Changes to a minibinder against a Collinsella sigma factor

The target was a sigma-70 family RNA polymerase sigma factor from Collinsella.

Target sequence: MVPILRRGEISPTLAQFRLYWFVALDMERQKTRRKIDLMRPEGDPRRERALYCMGRQEEVLDRAYADMREMAPTVGERAVEVITAHYLEGEDWHDLSARIGIAYDKCKKIAYRAFREYDAAT

Starting binder: MSEKERKEELRRRIKRLAKLLIRGEIPDPREGILELYELISELMSPEEAMIYAGIVVTKIGDAN

Folding the sequences together gives this model.
Amino acid sequence: MVPILRRGEISPTLAQFRLYWFVALDMERQKTRRKIDLMRPEGDPRRERALYCMGRQEEVLDRAYADMREMAPTVGERAVEVITAHYLEGEDWHDLSARIGIAYDKCKKIAYRAFREYDAAT
Amino acid sequence: MSEKERKEELRRRIKRLAKLLIRGEIPDPREGILELYELISELMSPEEAMIYAGIVVTKIGDAN
């Protein structure tokens, strides 16, 4: 085990989805820059870095959607909708709350409860 | 360089990067987290690397 990193401090499922959330937000933030970099000539270091980083982030998010499919029978459709929208697709909690008509604090509780439920089932 | 020495160097890089991220000393923490995930993946399964990188995200102080 890496000495500074300890698994027992938080829910493993929550930790994974926080990484997914970071990646989803970074992909959106980099979208315009990556479009420009991908137009550069083959062999340009900036193009190659954009291809590499984009590919790695896509792999992480593919796993994230696969994890959602595995979780769905345990956590239910509402939790899947909330977690997918916020953690995988980057929707702000306030926008999500307004869109689905569920109180802001309850949206977060739905997600955290689902992560605990999945941790308990696995 | 021996495999043991390479892994020790990887562990040192991971520890240093994680500390800098937690202290807020990395200018682009999202790129830093992706790099951290990549480095840990060289020592552990991708599933374990995702969990440990997510622990660092949590320690950066974001309550999502």

Every structure and outcome here reflects how a prediction saw the interface, and none was measured in a laboratory.

The first mutant changed binder Glu47 to Arg and ranked far better than the start, becoming the parent. The starting design had no reliable placement on the target, whereas this one did. Yet Arg47, in helix 3, only grazed target Thr13, Gln16, Arg63 and Thr122, contacts too slight to explain so large a gain.

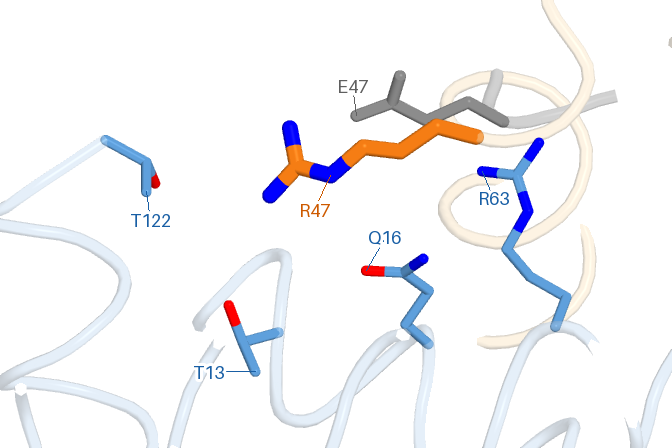
Binder Glu47 to Arg, with the old side chain gray, the new one orange, and target Thr13, Gln16, Arg63 and Thr122 blue. Throughout, dashed lines are the polar contacts of just the one model drawn; the description keeps to bonds found in a majority of the models.

Changing Thr58 to Val, also in helix 3, underperformed the parent in silico. Both side chains rested against target Ile10 and Arg18, but valine has a methyl in place of the hydroxyl, and the hydrogen bond to Arg18 disappeared. That bond probably mattered, although the binder's terminal Asn64 also lost contacts with target Trp21, Tyr87 and Tyr112.

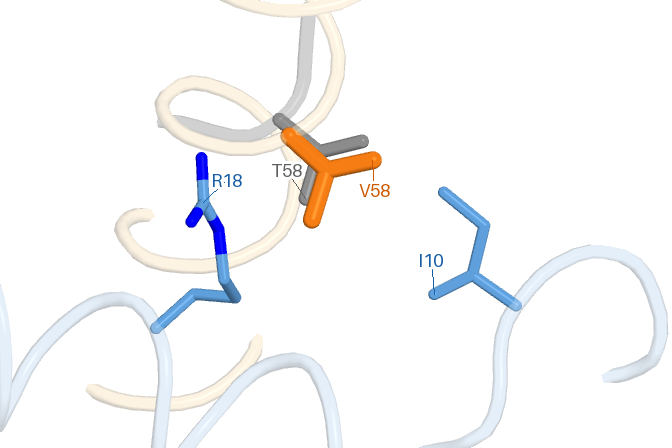
Binder Thr58 to Val, beside target Ile10 and Arg18.

Ile14 to Ala, in helix 1, ranked level with the parent and was not kept. Alanine gave up the contact with target Val2, and binder Glu31 lost its salt bridge to target Arg49, so neither interaction seemed essential.

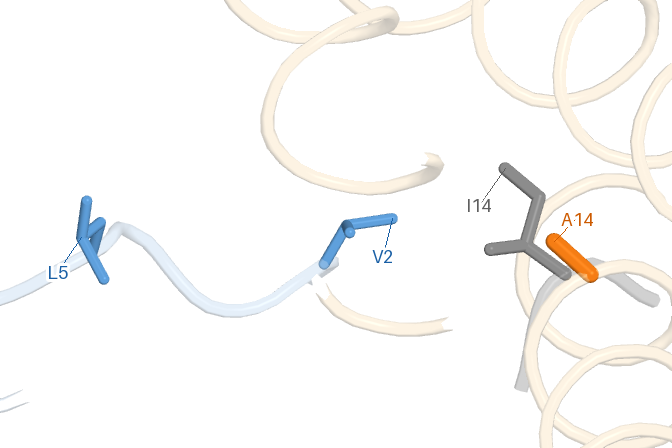
Binder Ile14 to Ala, with target Val2 and Leu5.

In helix 2, Leu34 to Ile ranked worse. Leucine lay against target Gln57; isoleucine reached Val23 and Asp26 as well, and binder Arg30 picked up target Leu25. The extra contacts did not help, perhaps because a side chain branched at the beta carbon suits a helix less well.

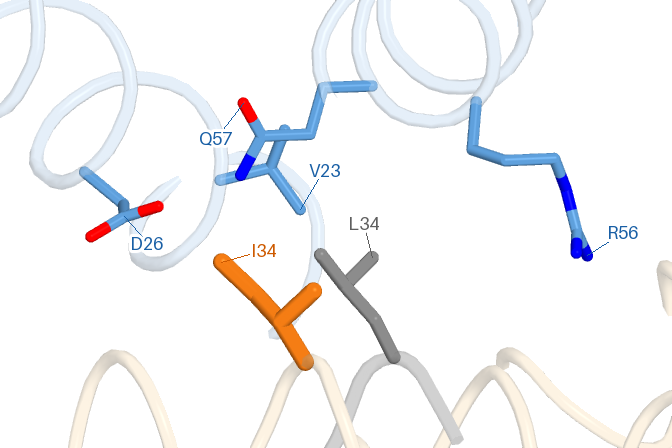
Binder Leu34 to Ile, with target Val23, Asp26, Arg56 and Gln57.

Ala53 to Ser left the ranking about the same, and the parent stayed. Either residue met target Leu19 from helix 3, suggesting room for a small hydroxyl but no reward for it.

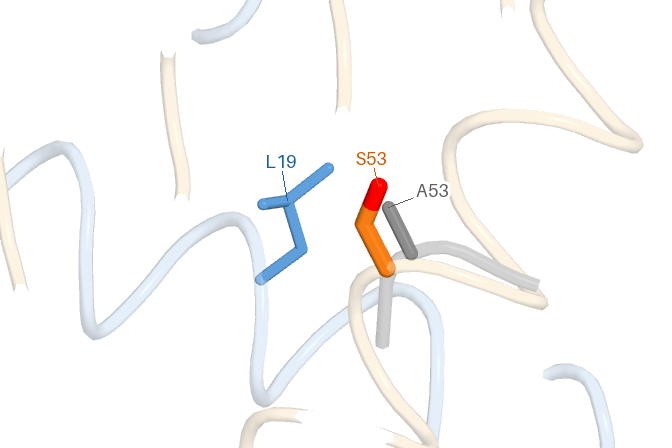
Binder Ala53 to Ser, next to target Leu19.

A mutant combining Lys59 to Arg with Asn64 to Lys ranked far worse. In the binder's tail, Asn64 had leaned on target Trp21 and hydrogen-bonded to Trp93, with backbone bonds to Tyr87 and Tyr112; lysine kept none of this. Arg59, in helix 3, lost a faint contact with target Ile4, and binder Val57 left target Arg18. New contacts from binder Lys15 and Arg30 did not compensate. The detached tail was a plausible cause, but the two changes were not separated.

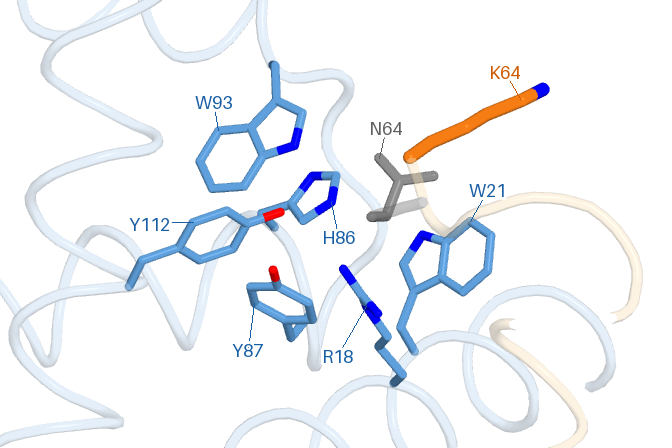
Binder Asn64 to Lys, with target Arg18, Trp21, His86, Tyr87, Trp93 and Tyr112.

Asp62 to Glu, in the same tail, performed about like the parent in silico and was set aside. Glutamate lost aspartate's contact with target Trp21, and Asn64 lost its backbone bonds, while binder Leu34 gained target Cys53. Those backbone bonds therefore looked dispensable.

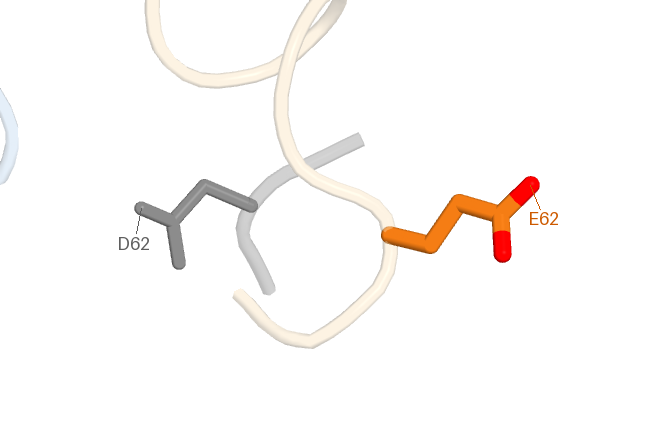
Binder Asp62 to Glu, with the old binder superimposed on the new pose and no target residue near enough to draw.

Together, Tyr37 to Thr and Ile55 to Ser underperformed heavily in silico. Tyr37 in helix 2 had contacted target Val60, and Ile55 in helix 3 target Ile10. With both made smaller and polar, the binder could no longer be placed reliably, probably through lost hydrophobic packing at one or both sites.

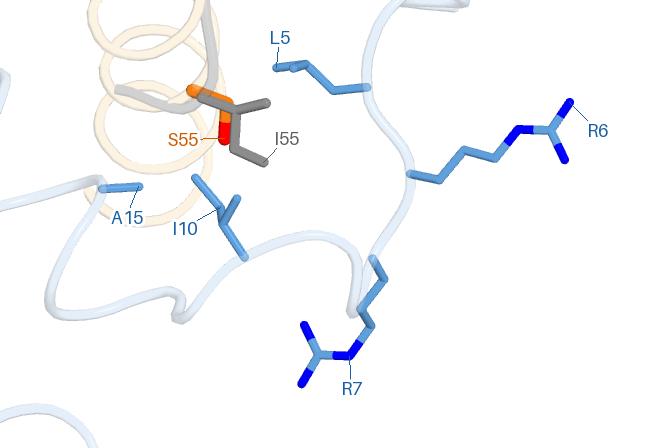
Binder Ile55 to Ser, among target Leu5, Arg6, Arg7, Ile10 and Ala15.

Leu34 to Thr ranked worse than the parent. Threonine only brushed target Gln57, where leucine had packed. Like isoleucine it is beta-branched, so the two results together pointed to a preference for leucine's shape or helix propensity.

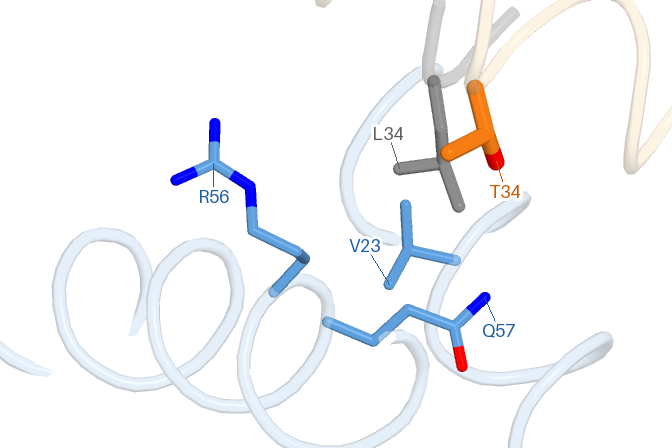
Binder Leu34 to Thr, with target Val23, Arg56 and Gln57.

Pairing Arg30 to His with Gly54 to Ala ranked far worse and left the docking uncertain. From helix 2, Arg30 had stretched along target Phe22, Asp26 and Arg29, despite the last one's like charge. Gly54 in helix 3 had skimmed target Ala15, Arg18 and Leu19. Histidine may have lacked the reach and charge to suit Asp26, or alanine's methyl may have crowded a close approach.

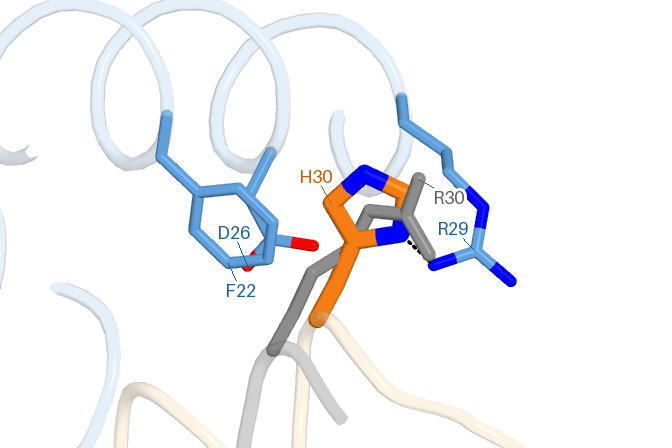
Binder Arg30 to His, with target Phe22, Asp26 and Arg29.

With Tyr52 to Leu in helix 3, the ranking hardly moved, and tyrosine was retained. Leucine preserved the contact with target Leu5 and added Met1, so this greasy patch apparently did not require an aromatic ring.

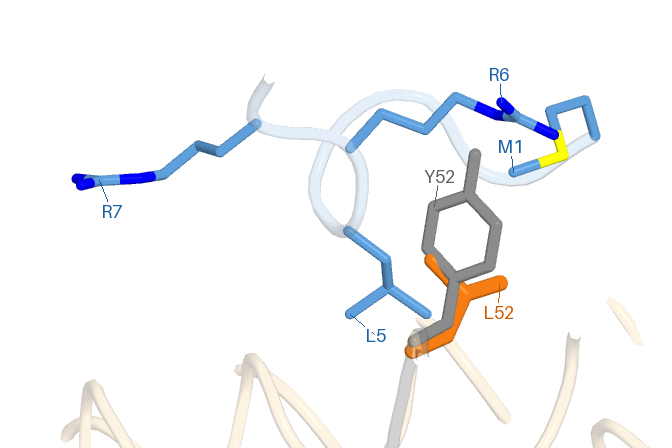
Binder Tyr52 to Leu, near target Met1, Leu5, Arg6 and Arg7.

Val56 to Ala outperformed the parent in silico and was carried forward with Arg47. Both side chains made only glancing contact with target Leu5 from helix 3. Elsewhere, binder Ala18 now met Leu5, binder Asp28 formed a salt bridge with target Arg29, and Arg47 came near the similarly charged target Arg7. The smaller residue may have let the binder settle differently, making the benefit indirect.

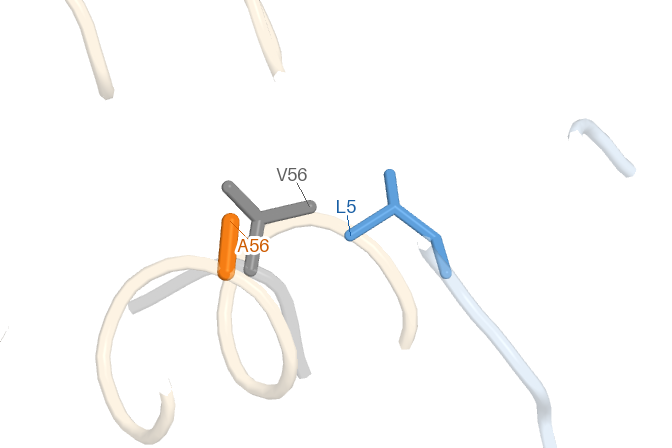
Binder Val56 to Ala, beside target Leu5.

On this new parent, Arg47 to Tyr plus Ala63 to Leu ranked far worse. Tyrosine exchanged the proximity to target Arg7 for packing against Gln16. In the tail, Ala63 had lightly touched target Arg18 and Tyr112, and leucine was just as loose against Arg18 and Trp21. Binder Val57 again lost Arg18, hinting at a displaced helix 3, though neither change could be blamed alone.

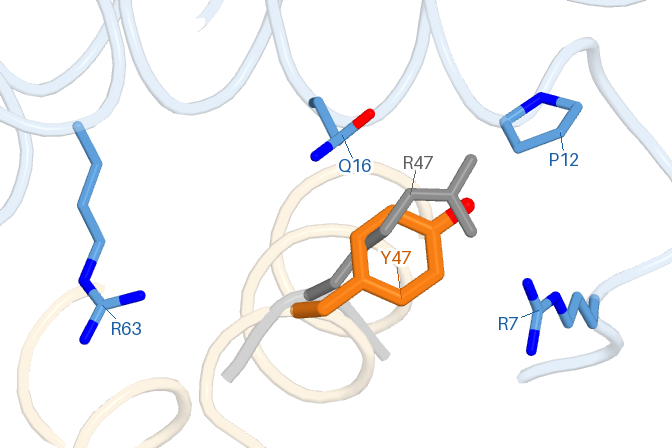
Binder Arg47 to Tyr, with target Arg7, Pro12, Gln16 and Arg63.

The mutant carrying Ile33 to Asn and Thr58 to Ser underperformed by a wide margin in silico, with no dependable pose. Ile33 in helix 2 had covered target Phe22, a ring poorly matched by a polar amide. Serine kept Thr58's hydroxyl but offered less bulk to target Ile10 and Arg18. Either loss could have contributed.

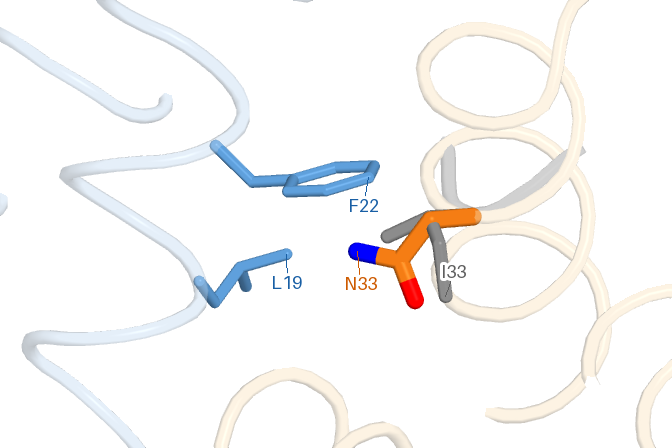
Binder Ile33 to Asn, overlaid on the parent's pose, with target Leu19 and Phe22.

Tyr52 to Asp ranked far worse. Tyrosine had lain across target Met1, Leu5 and Arg7; aspartate made only a salt bridge to Arg7, and binder Ile60 lost target Phe22. Since leucine had been tolerated here, the position seemed to need nonpolar bulk, which a matching charge could not replace.

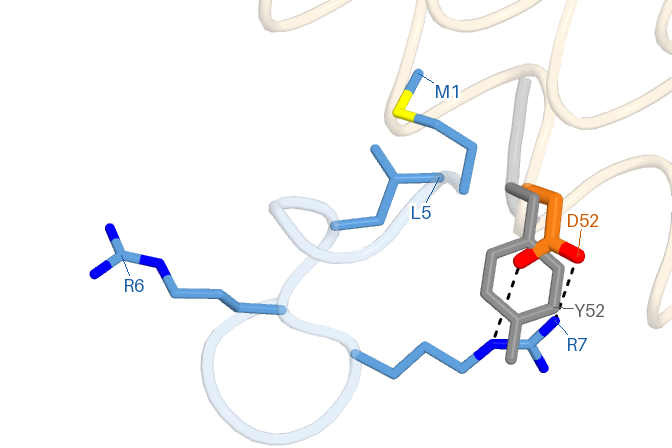
Binder Tyr52 to Asp, near target Met1, Leu5, Arg6 and Arg7.

Changing Glu31 to Thr along with Ala53 to Glu greatly underperformed in silico, and the binder's position became uncertain. Glu31, in helix 2, had no persistent target contact in this parent, while Ala53 faced target Leu19. Forcing a long, charged side chain against that leucine was a likely problem, although threonine could also have disturbed helix 2.

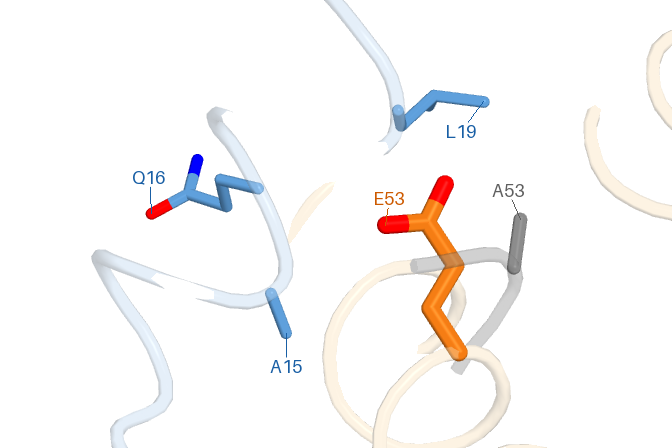
Binder Ala53 to Glu, overlaid on the parent's pose, with target Ala15, Gln16 and Leu19.

Met50 to Ala combined with Asp62 to Glu ranked better, and both were kept. Met50 in helix 3 had contacted target Leu19, Tyr20 and Arg63; alanine sat against Gln16 and Tyr20, while binder Tyr37 took up Leu19 and binder Pro46 took up Arg63. Glu62 reached target Trp21 and Phe22, whereas this parent's Asp62 had no stable partner. Binder Ile55 gained target Arg6, and target Arg7 lost both its like-charge neighbor Arg47 and its contacts with binder Glu48 and Ile51. Asp62 to Glu alone had been neutral, but on a different parent, so the credit could not be divided.

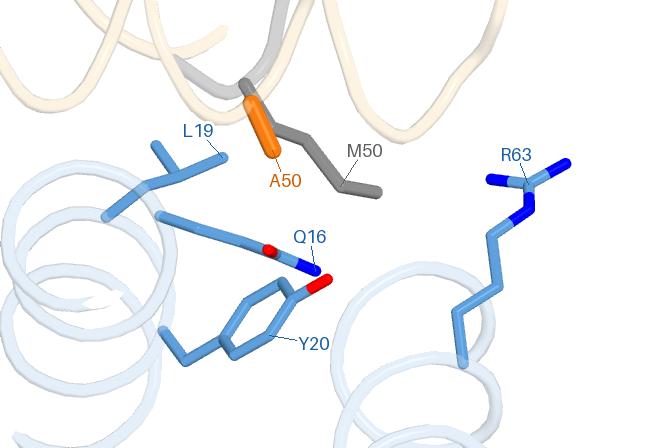
Binder Met50 to Ala, with target Gln16, Leu19, Tyr20 and Arg63.

That mutant was the best overall, carrying Glu47 to Arg, Met50 to Ala, Val56 to Ala and Asp62 to Glu. It ranked far better than the start and had a confidently predicted interface.

Final binder: MSEKERKEELRRRIKRLAKLLIRGEIPDPREGILELYELISELMSPREAAIYAGIAVTKIGEAN

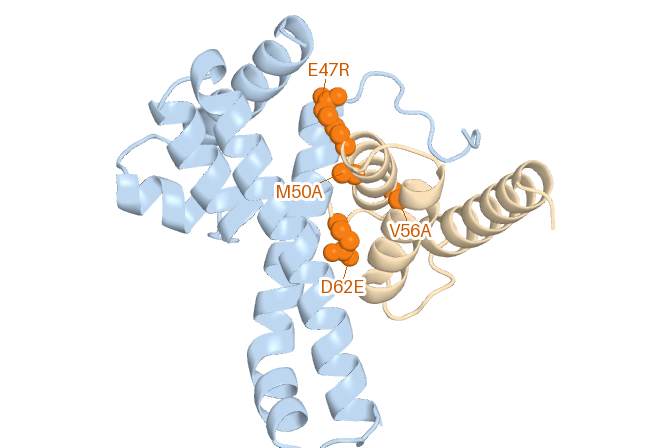
The final complex, with the target pale blue, the binder pale orange and side chains that differ from the start as orange spheres.

Against this target, the predictions favored a largely nonpolar interface centered on binder helix 3. Tyr52 and Ile55 covered the target's N-terminal stretch around Leu5, supported by helix 1, and position 52 accepted tyrosine or leucine. Binder Ile33, Val57 and Ile60 gathered around target Phe22, and Tyr37 met target Leu19 and Val60. Polar contacts accompanied this packing: Thr58 hydrogen-bonded to target Arg18, and binder Arg30 and Glu38 paired with target Asp26 and Arg56, while the tail's Glu62 and Asn64 lay against target Trp21.

The predictions also favored arginine over glutamate at binder position 47, leucine at 34, threonine at 58, alanine at 56 and, less certainly, small residues at 50, 53 and 54. They argued against beta-branching at 34, removing the hydroxyl at 58 and trading the packing at 52 for a salt bridge. On the weaker evidence of paired changes, they also discouraged small polar residues at 33, 37 and 55, histidine at 30, glutamate at 53 and lysine at 64.